A binder for this site had to cover a largely helical surface where leucine, methionine, valine and alanine lie among charged side chains, burying the nonpolar groups without stranding a charge. The target was the co-chaperone DjlA N-terminal domain-containing protein from Alteromonadaceae, and the binder was an 83-residue minibinder. All structures and binding effects described here came from computation rather than experiment.

Target sequence: MAELHRLDTRQHQLHNEALIKLTVLLYQIDGKVTLTEQDYFDELLQEMSWHSGISKEAYVNDAIHQAREAIDSVAAPEFVRSLSDELNIDAARSLEVAMAITKVDGVRSEKEVELLALLANRVLARGLVA

Starting binder: MEKIIKFLFKKYLGKIKKLFKKYGVSKKDIEKILDFFIDAYDFIYLVIKKKGGENSEKIAKFYFKLFFLLILKKVKKIKKKKQ

Folding the sequences together gives this model.
């Protein structure tokens, strides 16, 4: 019973880490981050429980840099695919968060639509359908 | 093309409304879920416009089913939390 709880906590931590990476990728994809996107991300972070030796702030800072490198290298699709297992821990939440962060300014860019389509169609489909 | 998407929207909207009744979903949660479904409709339209072509109906059916299943999971989670 304690062992199953620890595994569940670790699964939630891995999922939260992947959500951070996905969110910072999506809000950086067009080269600018709005105040409303920052507010949404701050609320998301506040809701996350954090069970890691690496602080949430340190993880976020590193994730921002990794996502920027992926965008600059034209590797955003590969970055999203690399998160597949961890995002599928809660595929419904993953898609909901991705939709919310890309909606905040009212109009999604072509790049955001393409990444959302990849996410829904190729990365999360098994977790949502199953 | 647009006709098919609107038809599917109305069909799944009907299914979602039945879920609200079946699970006793609060007015506040109904508003949030419908807002999300309208956003999903807009997203599906953009995807179809960009790359639908001959596969437009198949793609639309996939996405509407996907978003309906997400909403179903959310509604069930709300019910369990109340219990």
């Amino acid at each position: 019973m304690a062992e199953l709880h620890r595994l569940d906590t670790r699964q939630h931590q891995l999922h939260n880490e992947a959500l951070i990476k996905l969110t910072v990728l999506l809000y950086q994809i067009d080269g600018k981050v709005t105040l409303t996107e920052q507010d949404y991300f701050d609320e998301l972070l506040q809701e996350m429980s954090w069970h890691s030796g690496i602080s949430k702030e340190a993880y976020v800072n590193d994730a921002i840099h990794q996502a920027r490198e992926a965008i600059d290298s034209v590797a955003a699709p590969e970055f999203v695919r690399s998160l597949s297992d961890e995002l599928n821990i809660d595929a419904a939440r993953s898609l909901e968060v991705a939709m919310a962060i890309t909606k905040v300014d009212g109009v999604r860019s072509e790049k955001e639509v393409e990444l959302l389509a990849l996410l829904a169609n190729r990365v999360l489909a098994r977790g949502l359908v199953a | 093309m647009e006709k098919i998407i609107k038809f599917l929207f109305k069909k799944y909207l009907g299914k979602i409304k039945k879920l609200f009744k079946k699970y006793g979903v609060s007015k506040k949660d109904i508003e949030k879920i419908l807002d999300f479904f309208i956003d999903a409709y807009d997203f599906i339209y953009l995807v179809i416009k960009k790359k639908g072509g001959e596969n437009s109906e198949k793609i639309a059916k996939f996405y509407f089913k996907l978003f309906f299943l997400l909403i179903l999971k959310k509604v069930k989670k709300i019910k369990k939390k109340k219990q």

At the start, the binder's F36, F43, F62, L66, F67 and L70 made the nonpolar contacts, while its D39 and K74 paired with target R108 and E96, respectively. Each candidate was built on, and compared with, the reference, meaning the best design up to that point. Mutations always refer to the binder, and target residues are marked as such.

Computed against the starting design, E2->K was flat for binding. Neither side chain at this helix 1 position made lasting contact with the target, which probably explained why the charge reversal mattered so little. It was not kept.

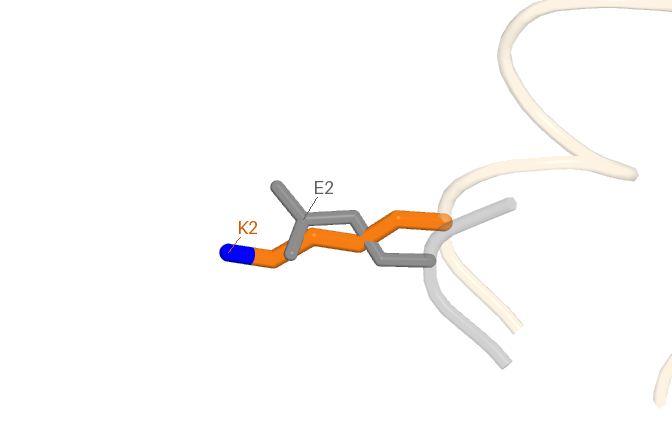
E2->K, with no target residue near enough to draw; close-ups show old side chains in gray, new ones in orange and target residues in blue. Throughout, dashed lines are the polar contacts of just the one model drawn; a bond that most other predictions lack is treated as absent in the text.

With K50->Q, the modelled complex seemed more tightly bound. The helix 2 lysine had only grazed target E110 and E114, whereas glutamine settled against target E110 and V113. Binder L46 also reached target V113, though binder F43 left target A117. A shorter, neutral side chain may have fitted better beside the valine. This candidate became the reference.

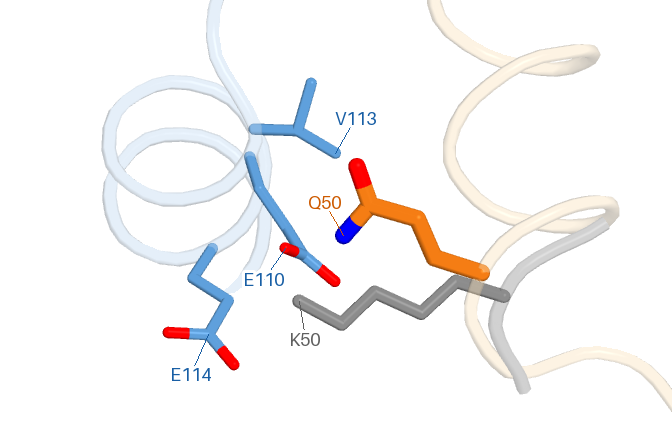
K50->Q with target E110, V113 and E114.

When L70->F and K77->E were made together in helix 3, the binder was predicted to bind about equally well. The ring added target E96 and L128 to leucine's contacts with target A92 and L95, and binder F43 and Y63 engaged target A117. Position 77, however, traded its salt bridge to target D90 for a like-charge approach. The effects may have cancelled or simply been small, and neither mutation was kept.

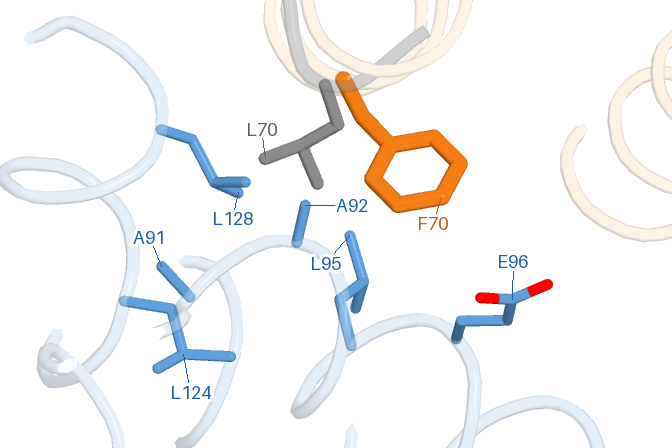
L70->F with target A92, L95, E96 and L128.

As for Y63->Q with L66->F, predicted binding was far looser, and the pair was dropped. In the reference, both helix 3 residues had rested on target A120, with L66 also against target L128. The candidate could not be placed reliably, so the lost ring at 63 and the added bulk at 66 both remained suspects.

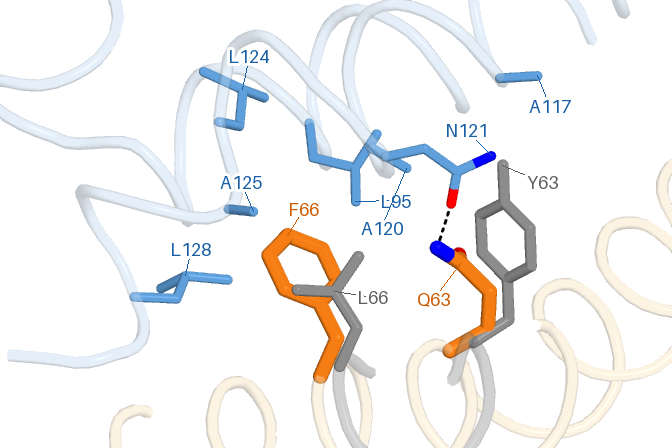
Y63->Q and L66->F with target L95, A117, A120, N121 and L128.

In predicted binding, the candidate carrying E54->D and L69->N was improved. Loop position 54 stayed clear of the target throughout. In helix 3, a leucine that had merely brushed target L128 gave way to an amide hydrogen-bonded to that residue's backbone, and binder K73 moved against it too. The hydrogen bond was a plausible cause, although the mutations were not separated. Both entered the reference.

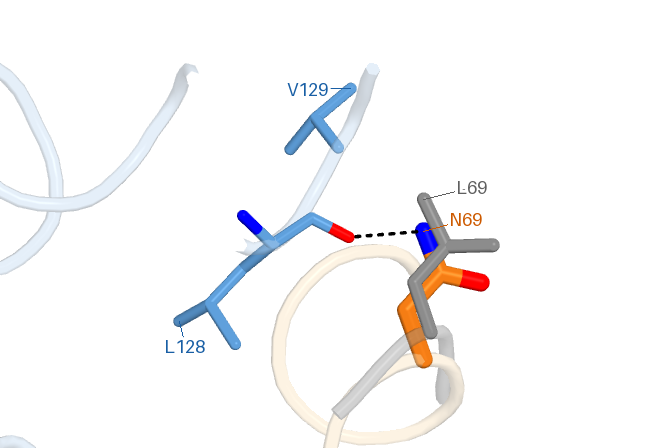
L69->N with target L128 and V129.

F67->Y and L70->F were tried together, and modelled binding dropped sharply. Y67 still met target L95 and M99, but position 70 shifted from target L95 toward E96. The binder also lost the N69 hydrogen bond, the K77 salt bridge and F36's contact with target E96. Since F70 had been tolerated in another combination, a hydroxyl in nonpolar surroundings was a likely culprit, though the two helix 3 rings may also have crowded each other. Neither was retained.

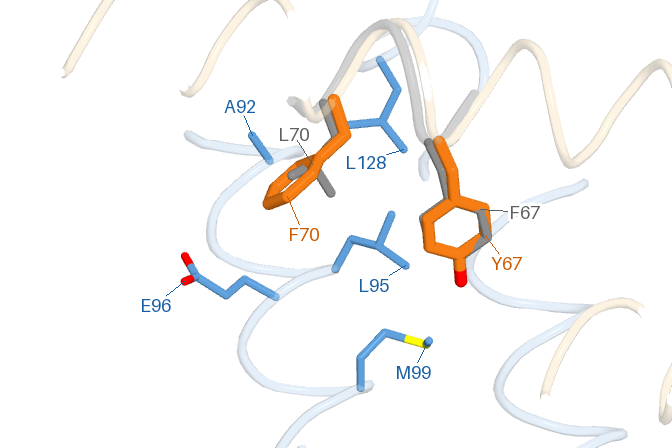
F67->Y and L70->F with target A92, L95, E96, M99 and L128.

Computed against the reference, A40->K was strongly negative for binding and was discarded. The helix 2 alanine had sat just within reach of target M99, and the lysine candidate gave no dependable complex. Presumably there was no room for a long, charged side chain beside the methionine.

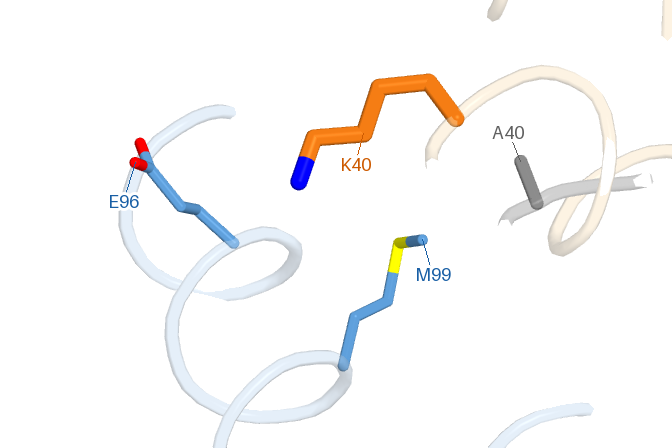
A40->K with target E96 and M99.

With K77->E alone, the predicted complex seemed about as tightly bound. Glutamate again put a negative charge near target D90 in place of the salt bridge, and binder K73 slipped off target L128. The ion pair apparently contributed little, as is common where water screens charges. The reference kept K77.

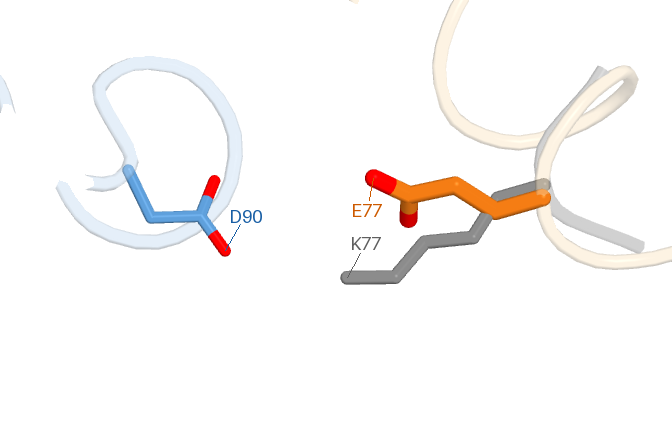
K77->E with target D90.

Given D39->N and F43->A, the binder was expected to bind far worse. In helix 2, D39 had lain against target K103 and paired with target R108, while F43 had covered target M99, V113 and L116. Removing both the charge and the ring left no trustworthy binding arrangement, and the blame could not be divided. Both original residues stayed.

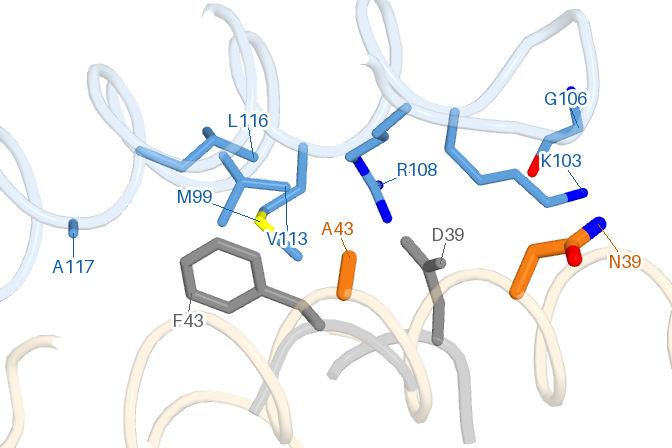
D39->N and F43->A with target M99, K103, R108, V113 and L116.

As for F62->E with K74->N, the modelled binder held the target more loosely. Glutamate gave up the ring's contacts with target N121 and A125, and further along helix 3 the short asparagine scarcely reached target E96, lysine's salt-bridge partner. The binder's N69 hydrogen bond went as well. Either mutation could have been responsible, and neither went forward.

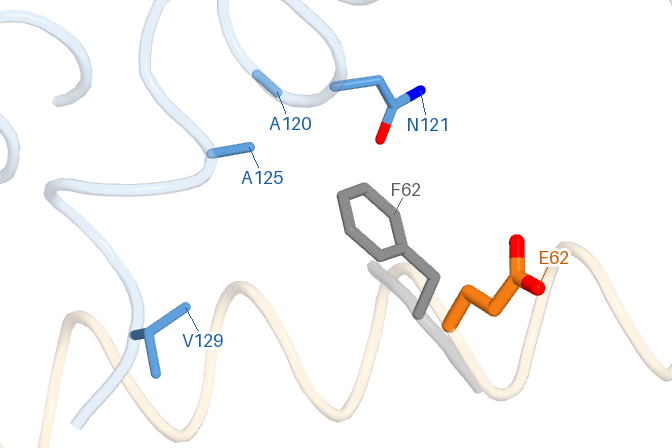
F62->E with target A120, N121, A125 and V129.

In computed binding, the F67->M candidate was severely impaired and was set aside. Phenylalanine had lain across target L95 and M99, whereas methionine yielded no reliable placement. Hydrophobicity alone seemed insufficient, suggesting that the flat, rigid ring mattered.

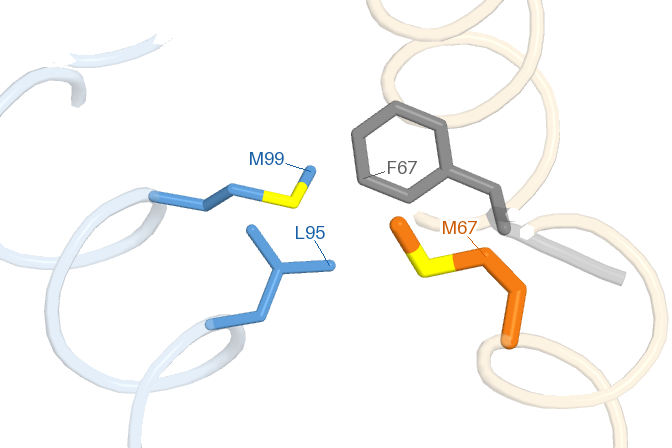
F67->M with target L95 and M99.

F62->H was tried, and predicted binding held roughly steady. Histidine replaced the packing against target N121 and A125 with a hydrogen bond to that asparagine. Binder L70 gained target E96, while binder N69 and K73 lost their hold on target L128. This position appeared to accept a polar ring, but the reference kept phenylalanine.

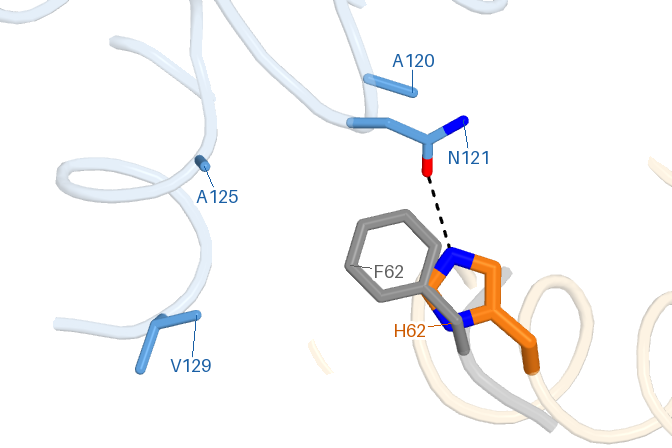
F62->H with target A120, N121, A125 and V129.

Computed against the reference, N69->Y was negative for binding. Tyrosine lost the hydrogen bond to the target's L128 backbone and found no steady replacement. Contacts from binder F67 to target L95, binder K73 to target L128 and binder K77 to target D90 also disappeared. The small amide seemed better suited to this backbone, and it stayed.

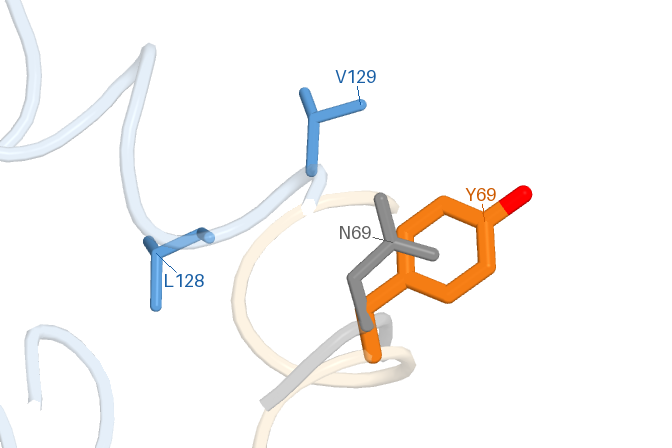
N69->Y with target L128 and V129.

With L66->Y, the modelled complex seemed much more loosely bound. Leucine had nestled among target A120, L128 and V129; of these, tyrosine retained only L128, while reaching target L95. Binder F43, F62 and N69 each lost an interaction too, as though the larger ring had pushed the surfaces out of register. Leucine was retained.

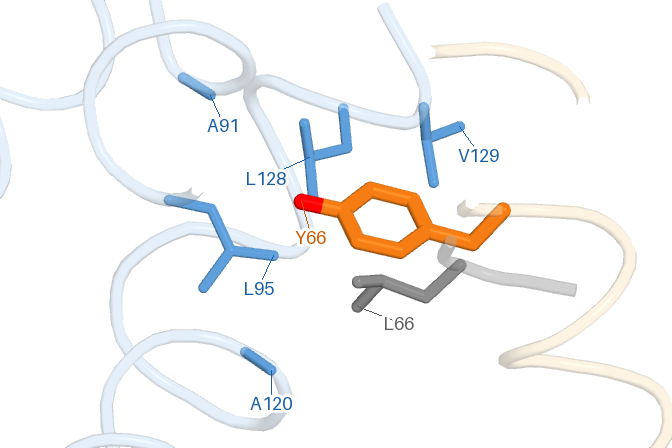
L66->Y with target L95, A120, L128 and V129.

When F67->N was made, the binder was predicted to bind far worse, with no credible bound structure. A small polar amide presumably could not replace the ring over target L95 and M99, in keeping with the methionine result. The reference was unchanged.

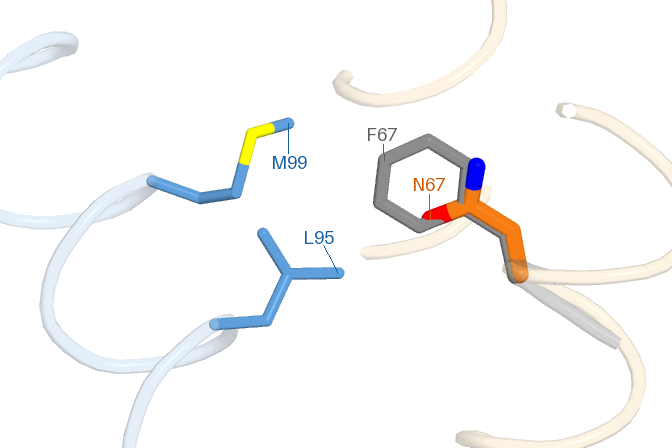
F67->N, laid onto the reference's pose, with target L95 and M99.

As for L70->A, predicted binding was much tighter. Alanine kept the contact with target A92 and exchanged target L95 for L128. Binder F36 gained target L95, binder K65 reached target V129 and binder N69 settled against target L128, though binder Q50 left target E110. The small side chain may have let helix 3 seat more snugly. Size was probably not the whole explanation, since phenylalanine here had been neutral alongside K77->E. This candidate became the reference.

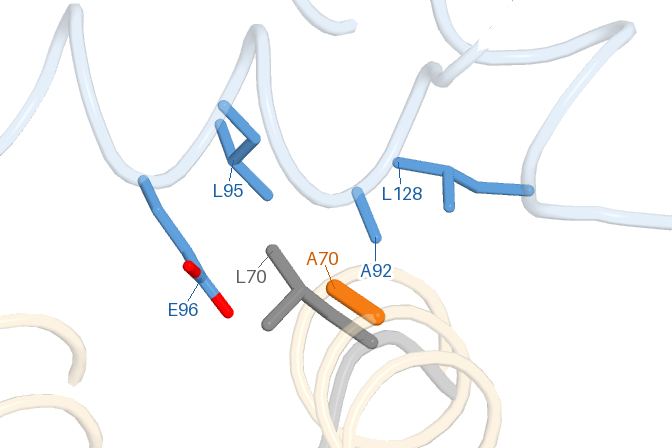
L70->A with target A92, L95, E96 and L128.

In modelled binding, the candidate with K74->M and K77->E was essentially unchanged. Methionine still lay against target E96 without lysine's salt bridge, and E77 no longer engaged target D90. Both helix 3 ion pairs therefore looked dispensable, at least with a long side chain at 74. Neither mutation was adopted.

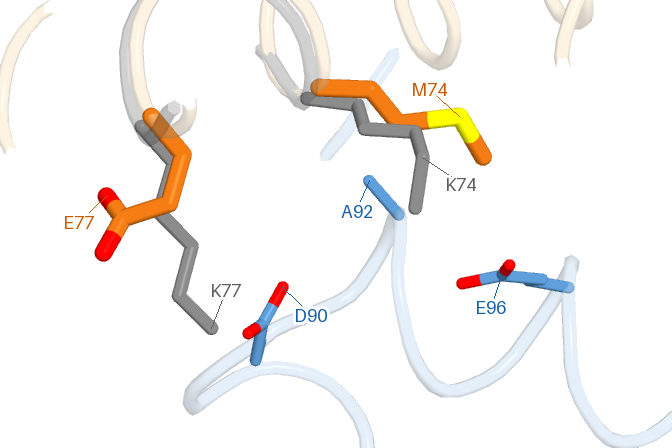
K74->M and K77->E with target D90, A92 and E96.

L66->V was tried, and computed binding fell. Leucine now touched target L95, A120, L128 and V129, but valine reached only V129. Binder F62 lost target A125 and binder Y63 its hydrogen bond to target N121, although binder F43 regained target A117. Valine seemed too short for a space that tyrosine had probably overfilled, and it was not kept.

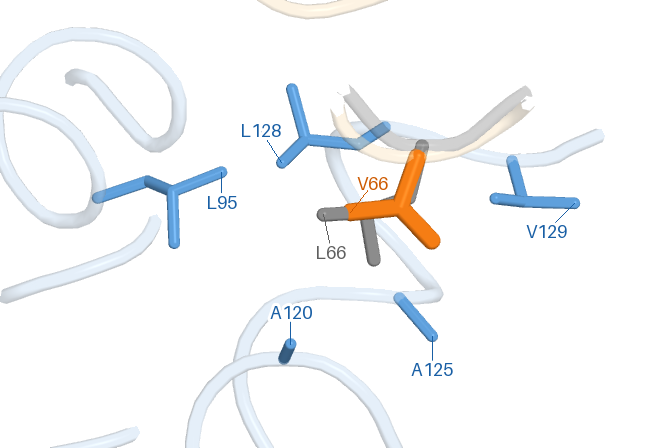
L66->V with target L95, A120, A125, L128 and V129.

The best design overall carried K50->Q, E54->D, L69->N and L70->A. It was predicted to bind far better than the start, with a confidently modelled interface.

Final binder: MEKIIKFLFKKYLGKIKKLFKKYGVSKKDIEKILDFFIDAYDFIYLVIKQKGGDNSEKIAKFYFKLFFNAILKKVKKIKKKKQ

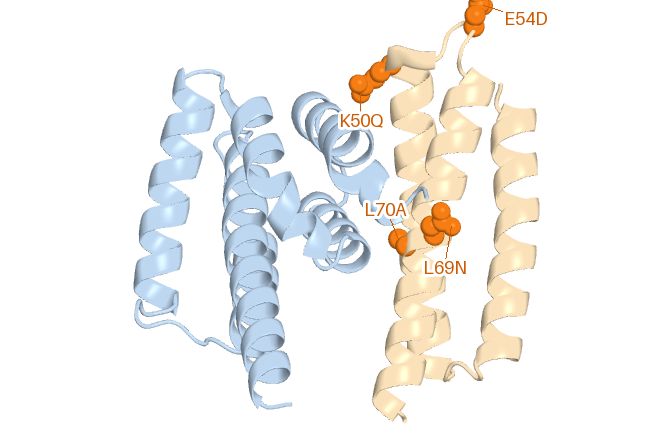
The final complex, with the target in pale blue, the binder in pale orange and side chains that differ from the start as orange spheres.

For this target, the predictions favored a closely fitted nonpolar core supplied by binder helices 2 and 3. They were most specific about phenylalanine at 67 over target L95 and M99, leucine at 66 among target L95, A120, L128 and V129, and alanine at 70 beside target A92 and L128. Binder F36, D39, F43 and Y63 also carried the interface and looked worth preserving, although none was mutated alone.

Around that core, the predictions favored glutamine at 50 against target V113, asparagine at 69 for the target's L128 backbone, and either phenylalanine or histidine at 62 near target N121. The charges at binder positions 2, 74 and 77 appeared to offer little leverage. The changes to avoid were lysine at 40, tyrosine at 69, a bulkier or shorter residue at 66, and loss of the ring at 67.